The starting design is a nanobody modelled against a bacterial toxin of the BrnT family.

Target sequence: MVYKGRQITFEEACSTFFDDYAVTIEDIGHYDEQRLLTTGMSKDFRLLTVVWVESNDTFRLITAFEPTKDQQRRYEYAKRNS

Starting nanobody: QVQLVESGGALVQPGGSLRLSCAASGFTVRSAVLRWYRQAPGKEREWVAGMIFSPSFTSYEDSVKGRFTISRDDARNTVYLQMNSLKPEDTAVYYCNVRRLDGYWGQGTQVTVSS

A model of the two together, with the target as the first chain:
Amino acid sequence: MVYKGRQITFEEACSTFFDDYAVTIEDIGHYDEQRLLTTGMSKDFRLLTVVWVESNDTFRLITAFEPTKDQQRRYEYAKRNS
Amino acid sequence: QVQLVESGGALVQPGGSLRLSCAASGFTVRSAVLRWYRQAPGKEREWVAGMIFSPSFTSYEDSVKGRFTISRDDARNTVYLQMNSLKPEDTAVYYCNVRRLDGYWGQGTQVTVSS
Repeated sequence: MVYKGRQITFEEACSTFFDDYAVTIEDIGHYDEQRLLTTGMSKDFRLLTVVWVESNDTFRLITAFEPTKDQQRRYEYAKRNS
Repeated sequence: QVQLVESGGALVQPGGSLRLSCAASGFTVRSAVLRWYRQAPGKEREWVAGMIFSPSFTSYEDSVKGRFTISRDDARNTVYLQMNSLKPEDTAVYYCNVRRLDGYWGQGTQVTVSS
């Protein structure tokens, strides 16, 4: 996936989970499995939203992309109030 | 109620090894973001290592890469930090942090590497 002229690698997407200010919410879509959205700063200093699924013994990264305006606002609010 | 209890901190000579444990109750480590932090006297707390759920992705602070390994035991609901080739600069209180929607901290365990 390309964002701001650079491809988002698996490693970069995963690095968002280690941002102290990362925000995770449930994706309330109609899916066979529970999906989660994490918005956080990557190791390459860009804000990403990462879609991932949780199951018993598995984690799967579905995709990563530029945060929506609402996702970015939620991140900034959480960071400001941490 | 969530509890995280770190253990395994000790006094060790430079070049030695320690394994820290973080036993969790009231919270499942299997599907959470798992992290280790440390805080040396007079310094701010710093991130050391992180792991996300399987297939596991791990990441480390540059100064500990190749020396520290984060892992977990889902059956025991416990997170580990294996620390090898310890240096005096690694002296700190080590904290375990787990997060899914909310984040939780342990009380810390003291690691001292003698000079």

Residues are numbered sequentially along each chain, not by an antibody scheme. The nanobody's CDR1 and CDR2 cover the target's helical residues F10 to F18 and the stretch from D57 to F59. CDR3 reaches target A22, I25, Q34 and E54, while framework residues Y37 and W47 meet target D20 and F18.

All structures and binding effects here are computed, not measured. Each mutant is built on and compared with the best design so far, called the reference.

## Mutant 1: F53->G

F53, in the nanobody's CDR2, lies against target D57, T58 and F59. With glycine there, the nanobody is less likely to bind, by the model, and the reference stays. No reliable pose emerges. Removing the side chain altogether may cost contact and leave the loop too flexible.

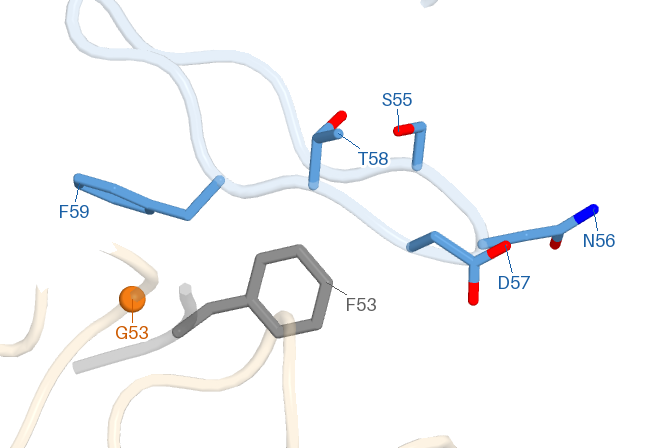
F53->G near target D57, T58 and F59, with the old side chain gray, the new one orange and target residues blue. The close-ups each come from a single predicted structure, whose polar contacts are dashed; the discussion ignores those that don't recur across predictions.

## Mutant 2: S31->L

In CDR1, S31 touches and hydrogen-bonds to target E54. Leucine is expected to neither help nor hurt, and is not kept. It rests against target D57 and T58 instead, apparently trading a polar contact for packing of similar value.

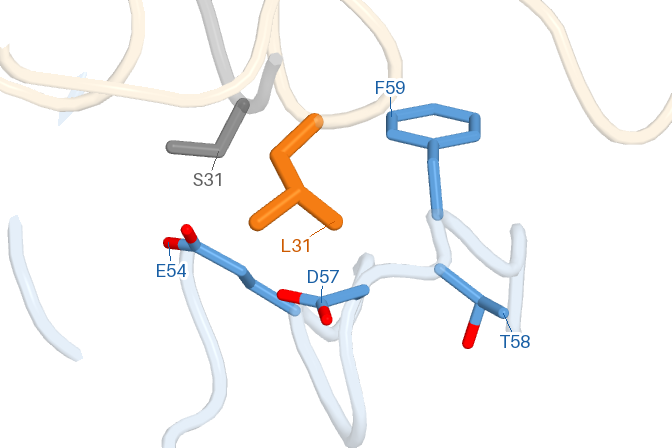
S31->L beside target E54, D57 and T58.

## Mutant 3: M51->W/F57->P

Both replacements fall in CDR2, where M51 only grazes target F18 and F57 covers target F10, E11, C14 and F18. The pair is predicted to destabilize the complex and is dropped. The model cannot place this mutant with confidence. Either tryptophan's bulk or the loss of the phenyl ring could be responsible.

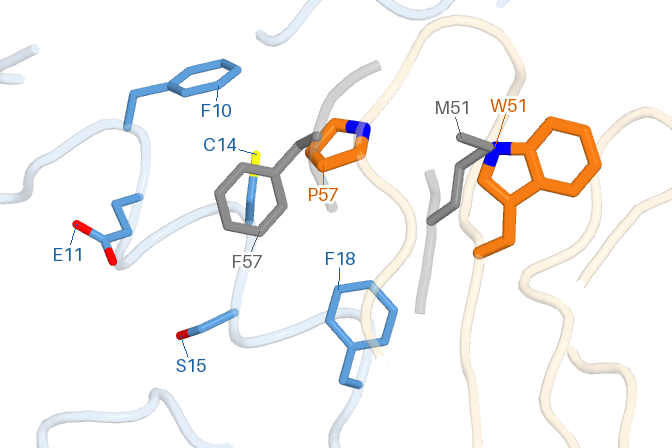
M51->W/F57->P with target F10, E11, C14, S15 and F18.

## Mutant 4: G50->M/R100->Y

G50 of CDR2 hardly reaches target F18, while R100 of CDR3 hydrogen-bonds to target Q34 and forms a salt bridge with E54. Together the replacements are expected to hurt, so neither is kept. The pose becomes uncertain. Tyrosine cannot form the salt bridge and methionine needs more room than glycine, but their effects cannot be separated.

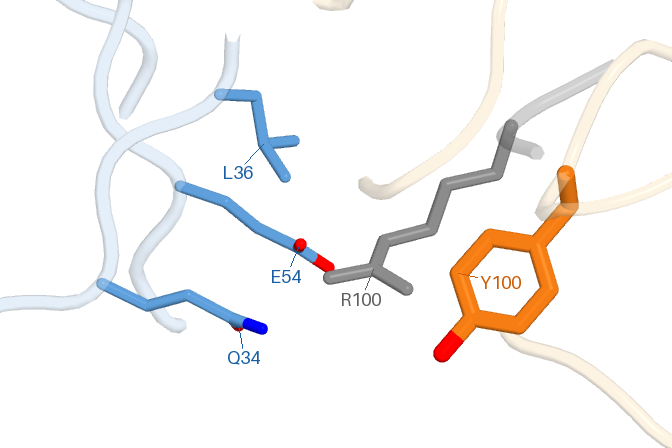
R100->Y, laid onto the earlier design's pose, near target Q34, L36 and E54.

## Mutant 5: P55->Y

P55 in CDR2 makes only glancing contact with target F59. Tyrosine is predicted to stabilize the complex, and this mutant becomes the reference.

Y55 nestles against target F10, F59 and L61 and hydrogen-bonds to the L61 backbone. It probably suits this site because its ring fills a hydrophobic patch while its hydroxyl can reach a polar partner. Nearby, nanobody T28, S31 and V33 gain contacts with target D57, T58 and F59, respectively, and nanobody F53 leaves target F59.

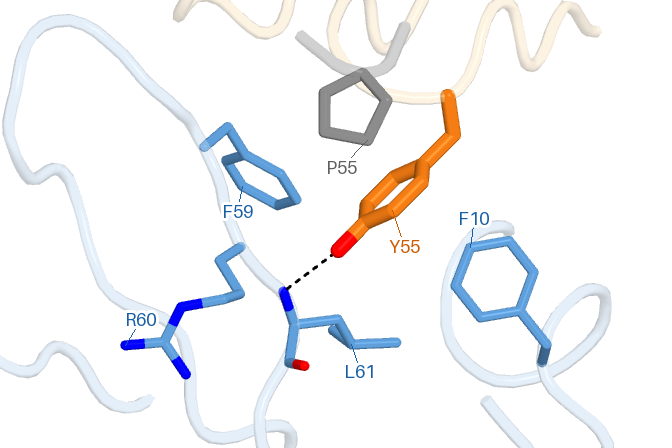
P55->Y among target F10, F59, R60 and L61.

## Mutant 6: F57->P

Nanobody F57 now sits on the target helix at E11, C14 and F18. Proline alone makes the nanobody much less likely to bind, by the model, and is discarded. No dependable pose is found. Proline offers little surface to the helix and may also distort CDR2.

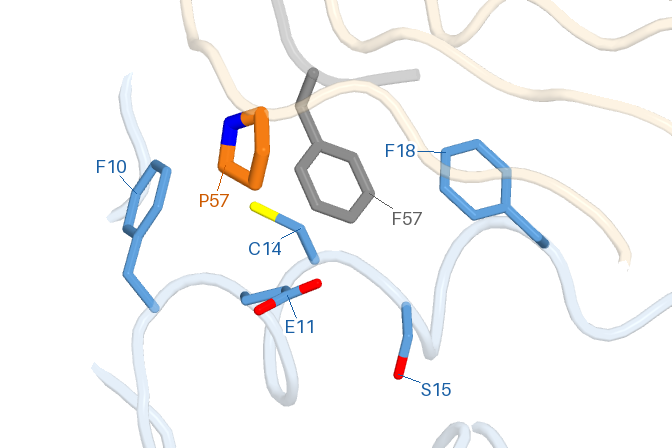
F57->P facing target F10, E11, C14, S15 and F18.

## Mutant 7: R35->Q

R35 in CDR1 leans on target F18 and hydrogen-bonds to the backbone of F17. Glutamine leaves predicted stability about the same, and the reference stands. Q35 still meets F18, though the backbone bond disappears, as does the bond from nanobody S31 to target E54. Arginine's charge seems dispensable here.

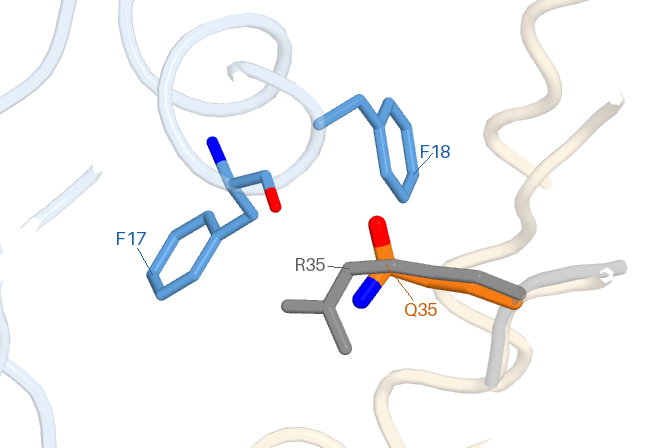
R35->Q next to target F17 and F18.

## Mutant 8: F57->R

This mutant puts arginine where the nanobody's phenyl ring meets target E11, C14 and F18. The replacement is predicted to destabilize the complex severely and is rejected. The model settles on no clear pose. Although arginine could in principle pair with E11, its charge is probably a poor match for C14 and F18.

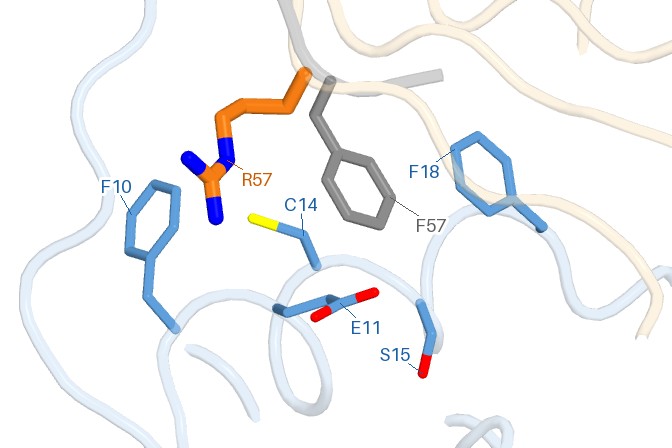
F57->R alongside target F10, E11, C14, S15 and F18.

## Mutant 9: S54->D

S54 in CDR2 touches target F59 and hydrogen-bonds to its backbone. Aspartate is expected to hurt, so serine stays. The mutant has no trustworthy pose. A charged group may be costly to bury against this strand, where a small neutral one fits.

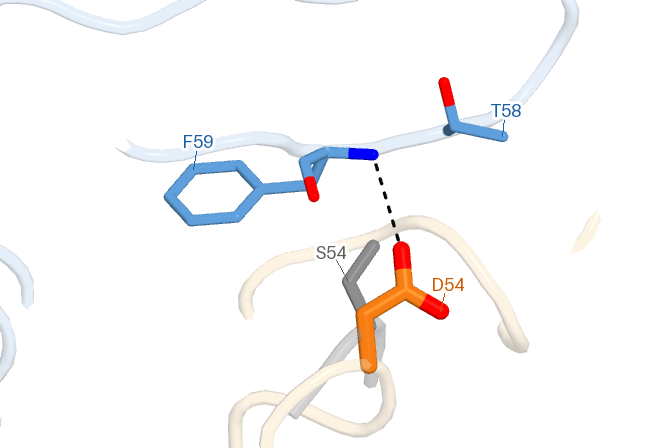
S54->D by target T58 and F59.

## Mutant 10: S56->D/G103->N

Neither S56 in CDR2 nor G103 in CDR3 is in consistent contact with the target. The double mutant is more likely to bind, by the model, and becomes the reference. The new residues make no lasting contact either, and nanobody T28 loses touch with target D57. The contacts do not explain the gain, and neither replacement can be credited alone.

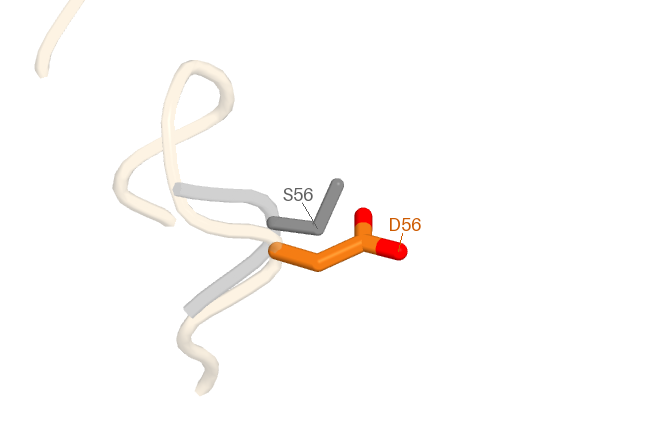
S56->D, with no target residue close enough to draw.

## Mutant 11: L34->M

L34 in CDR1 has no regular partner on the target. Methionine is expected to make little difference and is not carried forward. It brushes target F18, and nanobody T28 returns to target D57, but these contacts seem to add little.

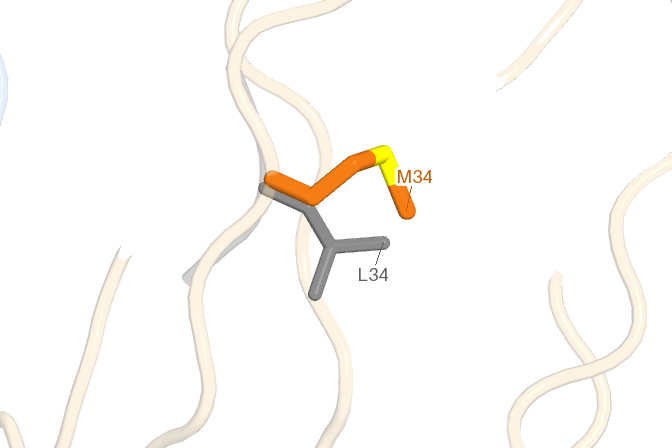
L34->M, with no target residue near enough to show.

## Mutant 12: V29->I/R99->K

V29 in CDR1 makes no persistent target contact, whereas R99 in CDR3 now lies against target F17 and hydrogen-bonds to T24. These replacements are predicted to stabilize the complex, and both enter the reference. I29 stays off the target, and K99 hydrogen-bonds to the backbone of target A22. Lysine may fit that loop better, or isoleucine may support CDR1 from within.

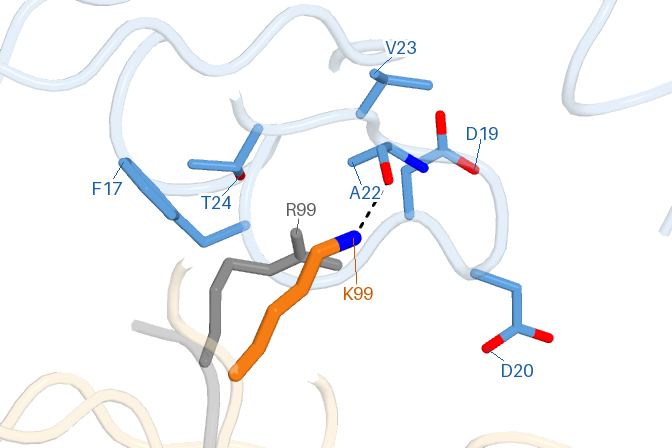
R99->K near target F17, D20, A22 and T24.

## Mutant 13: Y55->L

Nanobody Y55 contacts target F10, F59 and L61 and bonds to the L61 backbone. Leucine is expected to hurt badly, and tyrosine is retained. L55 still touches F10 and F59 but loses both the packing and the hydrogen bond at L61. Hydrophobicity alone appears insufficient without tyrosine's reach and polar tip.

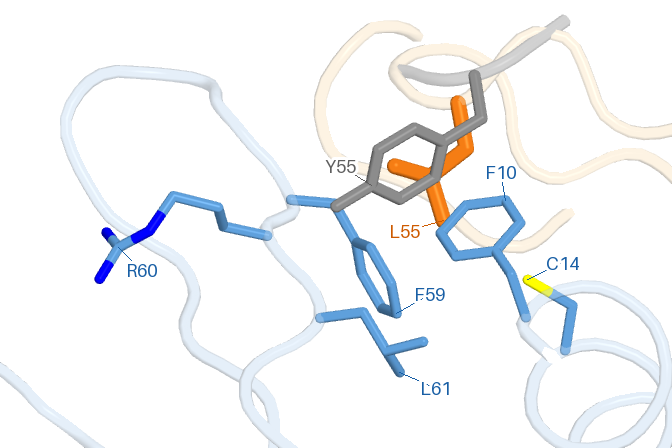
Y55->L amid target F10, C14, F59 and L61.

## Mutant 14: F53->V

By this point, nanobody F53 no longer makes consistent contact with the target. With valine, the nanobody is far more likely to bind, by the model, and this mutant is the new reference.

V53 has no stable target contact either. However, nanobody R30 gains a backbone-to-backbone hydrogen bond with target F59, while nanobody S31 gives up its bond to target E54 and its contact with T58. A smaller side chain may let CDR1 settle against the target strand. Glycine was unfavorable here in the starting design, so some bulk may still be needed, though the surroundings have since changed.

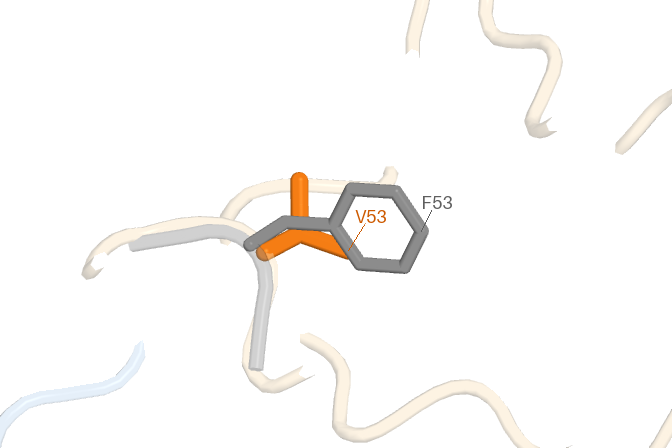
F53->V, with no target residue within drawing range.

## Mutant 15: F57->N/S59->L

In CDR2, F57 covers target E11, C14 and F18, and S59 touches target F18. The pair is predicted to leave stability roughly unchanged and is not adopted. N57 contacts only C14, but L59 spans target S15 and F18, and nanobody I52 gains target F17. This added packing may offset the lost ring, although neither replacement is tested alone.

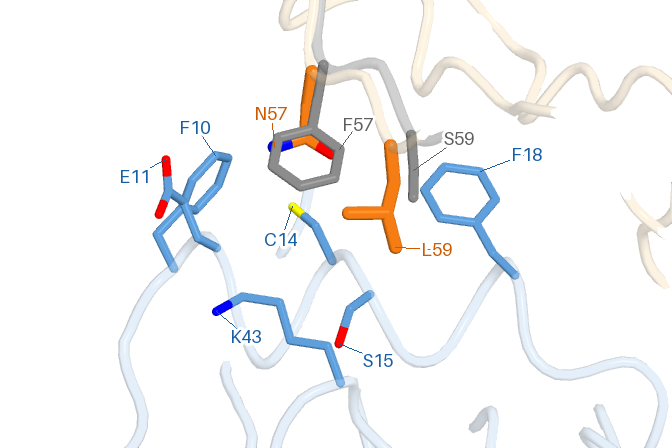
F57->N/S59->L along target E11, C14, S15 and F18.

## Mutant 16: R35->L/S54->D

Nanobody R35 rests on target F18, and nanobody S54 touches target F59 and bonds to its backbone. The combination is predicted to destabilize the complex greatly, and the reference stays.

L35 keeps the F18 contact and D54 keeps the hydrogen bond, though not the packing. Nanobody T28, S31 and I52 gain contacts, but R30 and S31 lose their backbone bonds to target F59 and D57, and V33 leaves target F18. Aspartate was unfavorable alone and may be disturbing the backbone pairing, but leucine could also contribute.

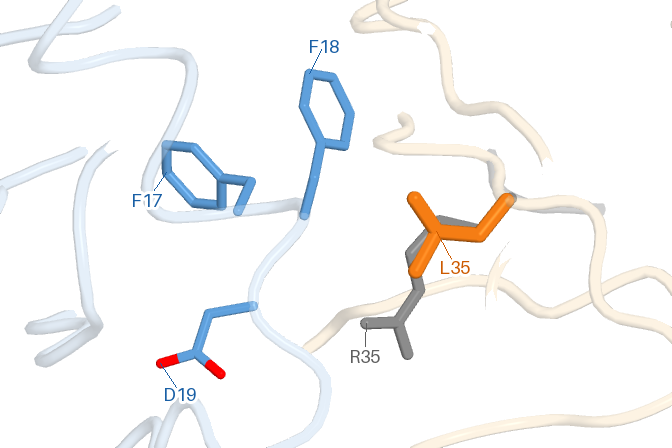
R35->L near target F17, F18 and D19.

## What the target wants

The best design is mutant 14, carrying V29->I/F53->V/P55->Y/S56->D/R99->K/G103->N. By the model, it is far more likely to bind than the starting design, and its interface is predicted with confidence.

Final nanobody: QVQLVESGGALVQPGGSLRLSCAASGFTIRSAVLRWYRQAPGKEREWVAGMIVSYDFTSYEDSVKGRFTISRDDARNTVYLQMNSLKPEDTAVYYCNVKRLDNYWGQGTQVTVSS

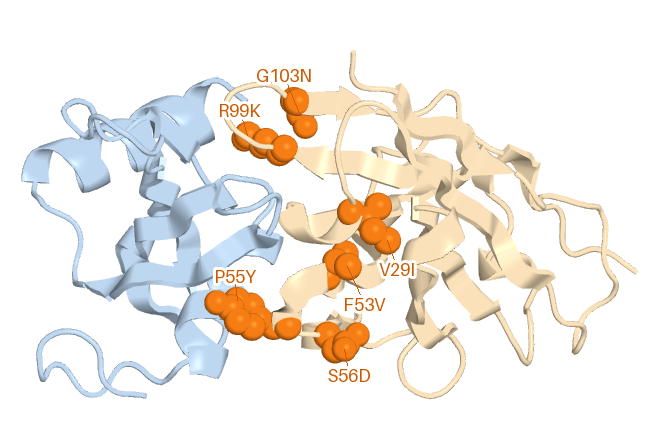
The final complex, with the target pale blue, the nanobody pale orange and side chains that differ from the start as orange spheres.

The predictions favor hydrophobic cover for the target's helical surface around C14, F17 and F18, supplied mainly by nanobody V33, W47, I52 and F57. They favor tyrosine at nanobody position 55, reaching target F10, F59 and L61. Along target D57 to F59, they favor backbone hydrogen bonds from nanobody R30 and S31, a small neutral serine at 54, and a compact valine behind the interface at 53.

Polar contacts complete the modelled site: nanobody Y37 with target D20, K99 with the target's A22 backbone, and R100 with target E54. None of these is tested in isolation.

The predictions argue against proline or arginine at nanobody position 57, leucine at 55, aspartate at 54 and, at least in the starting design, glycine at 53. Leucine at 31, methionine at 34 and glutamine at 35 appear tolerated but offer no expected gain.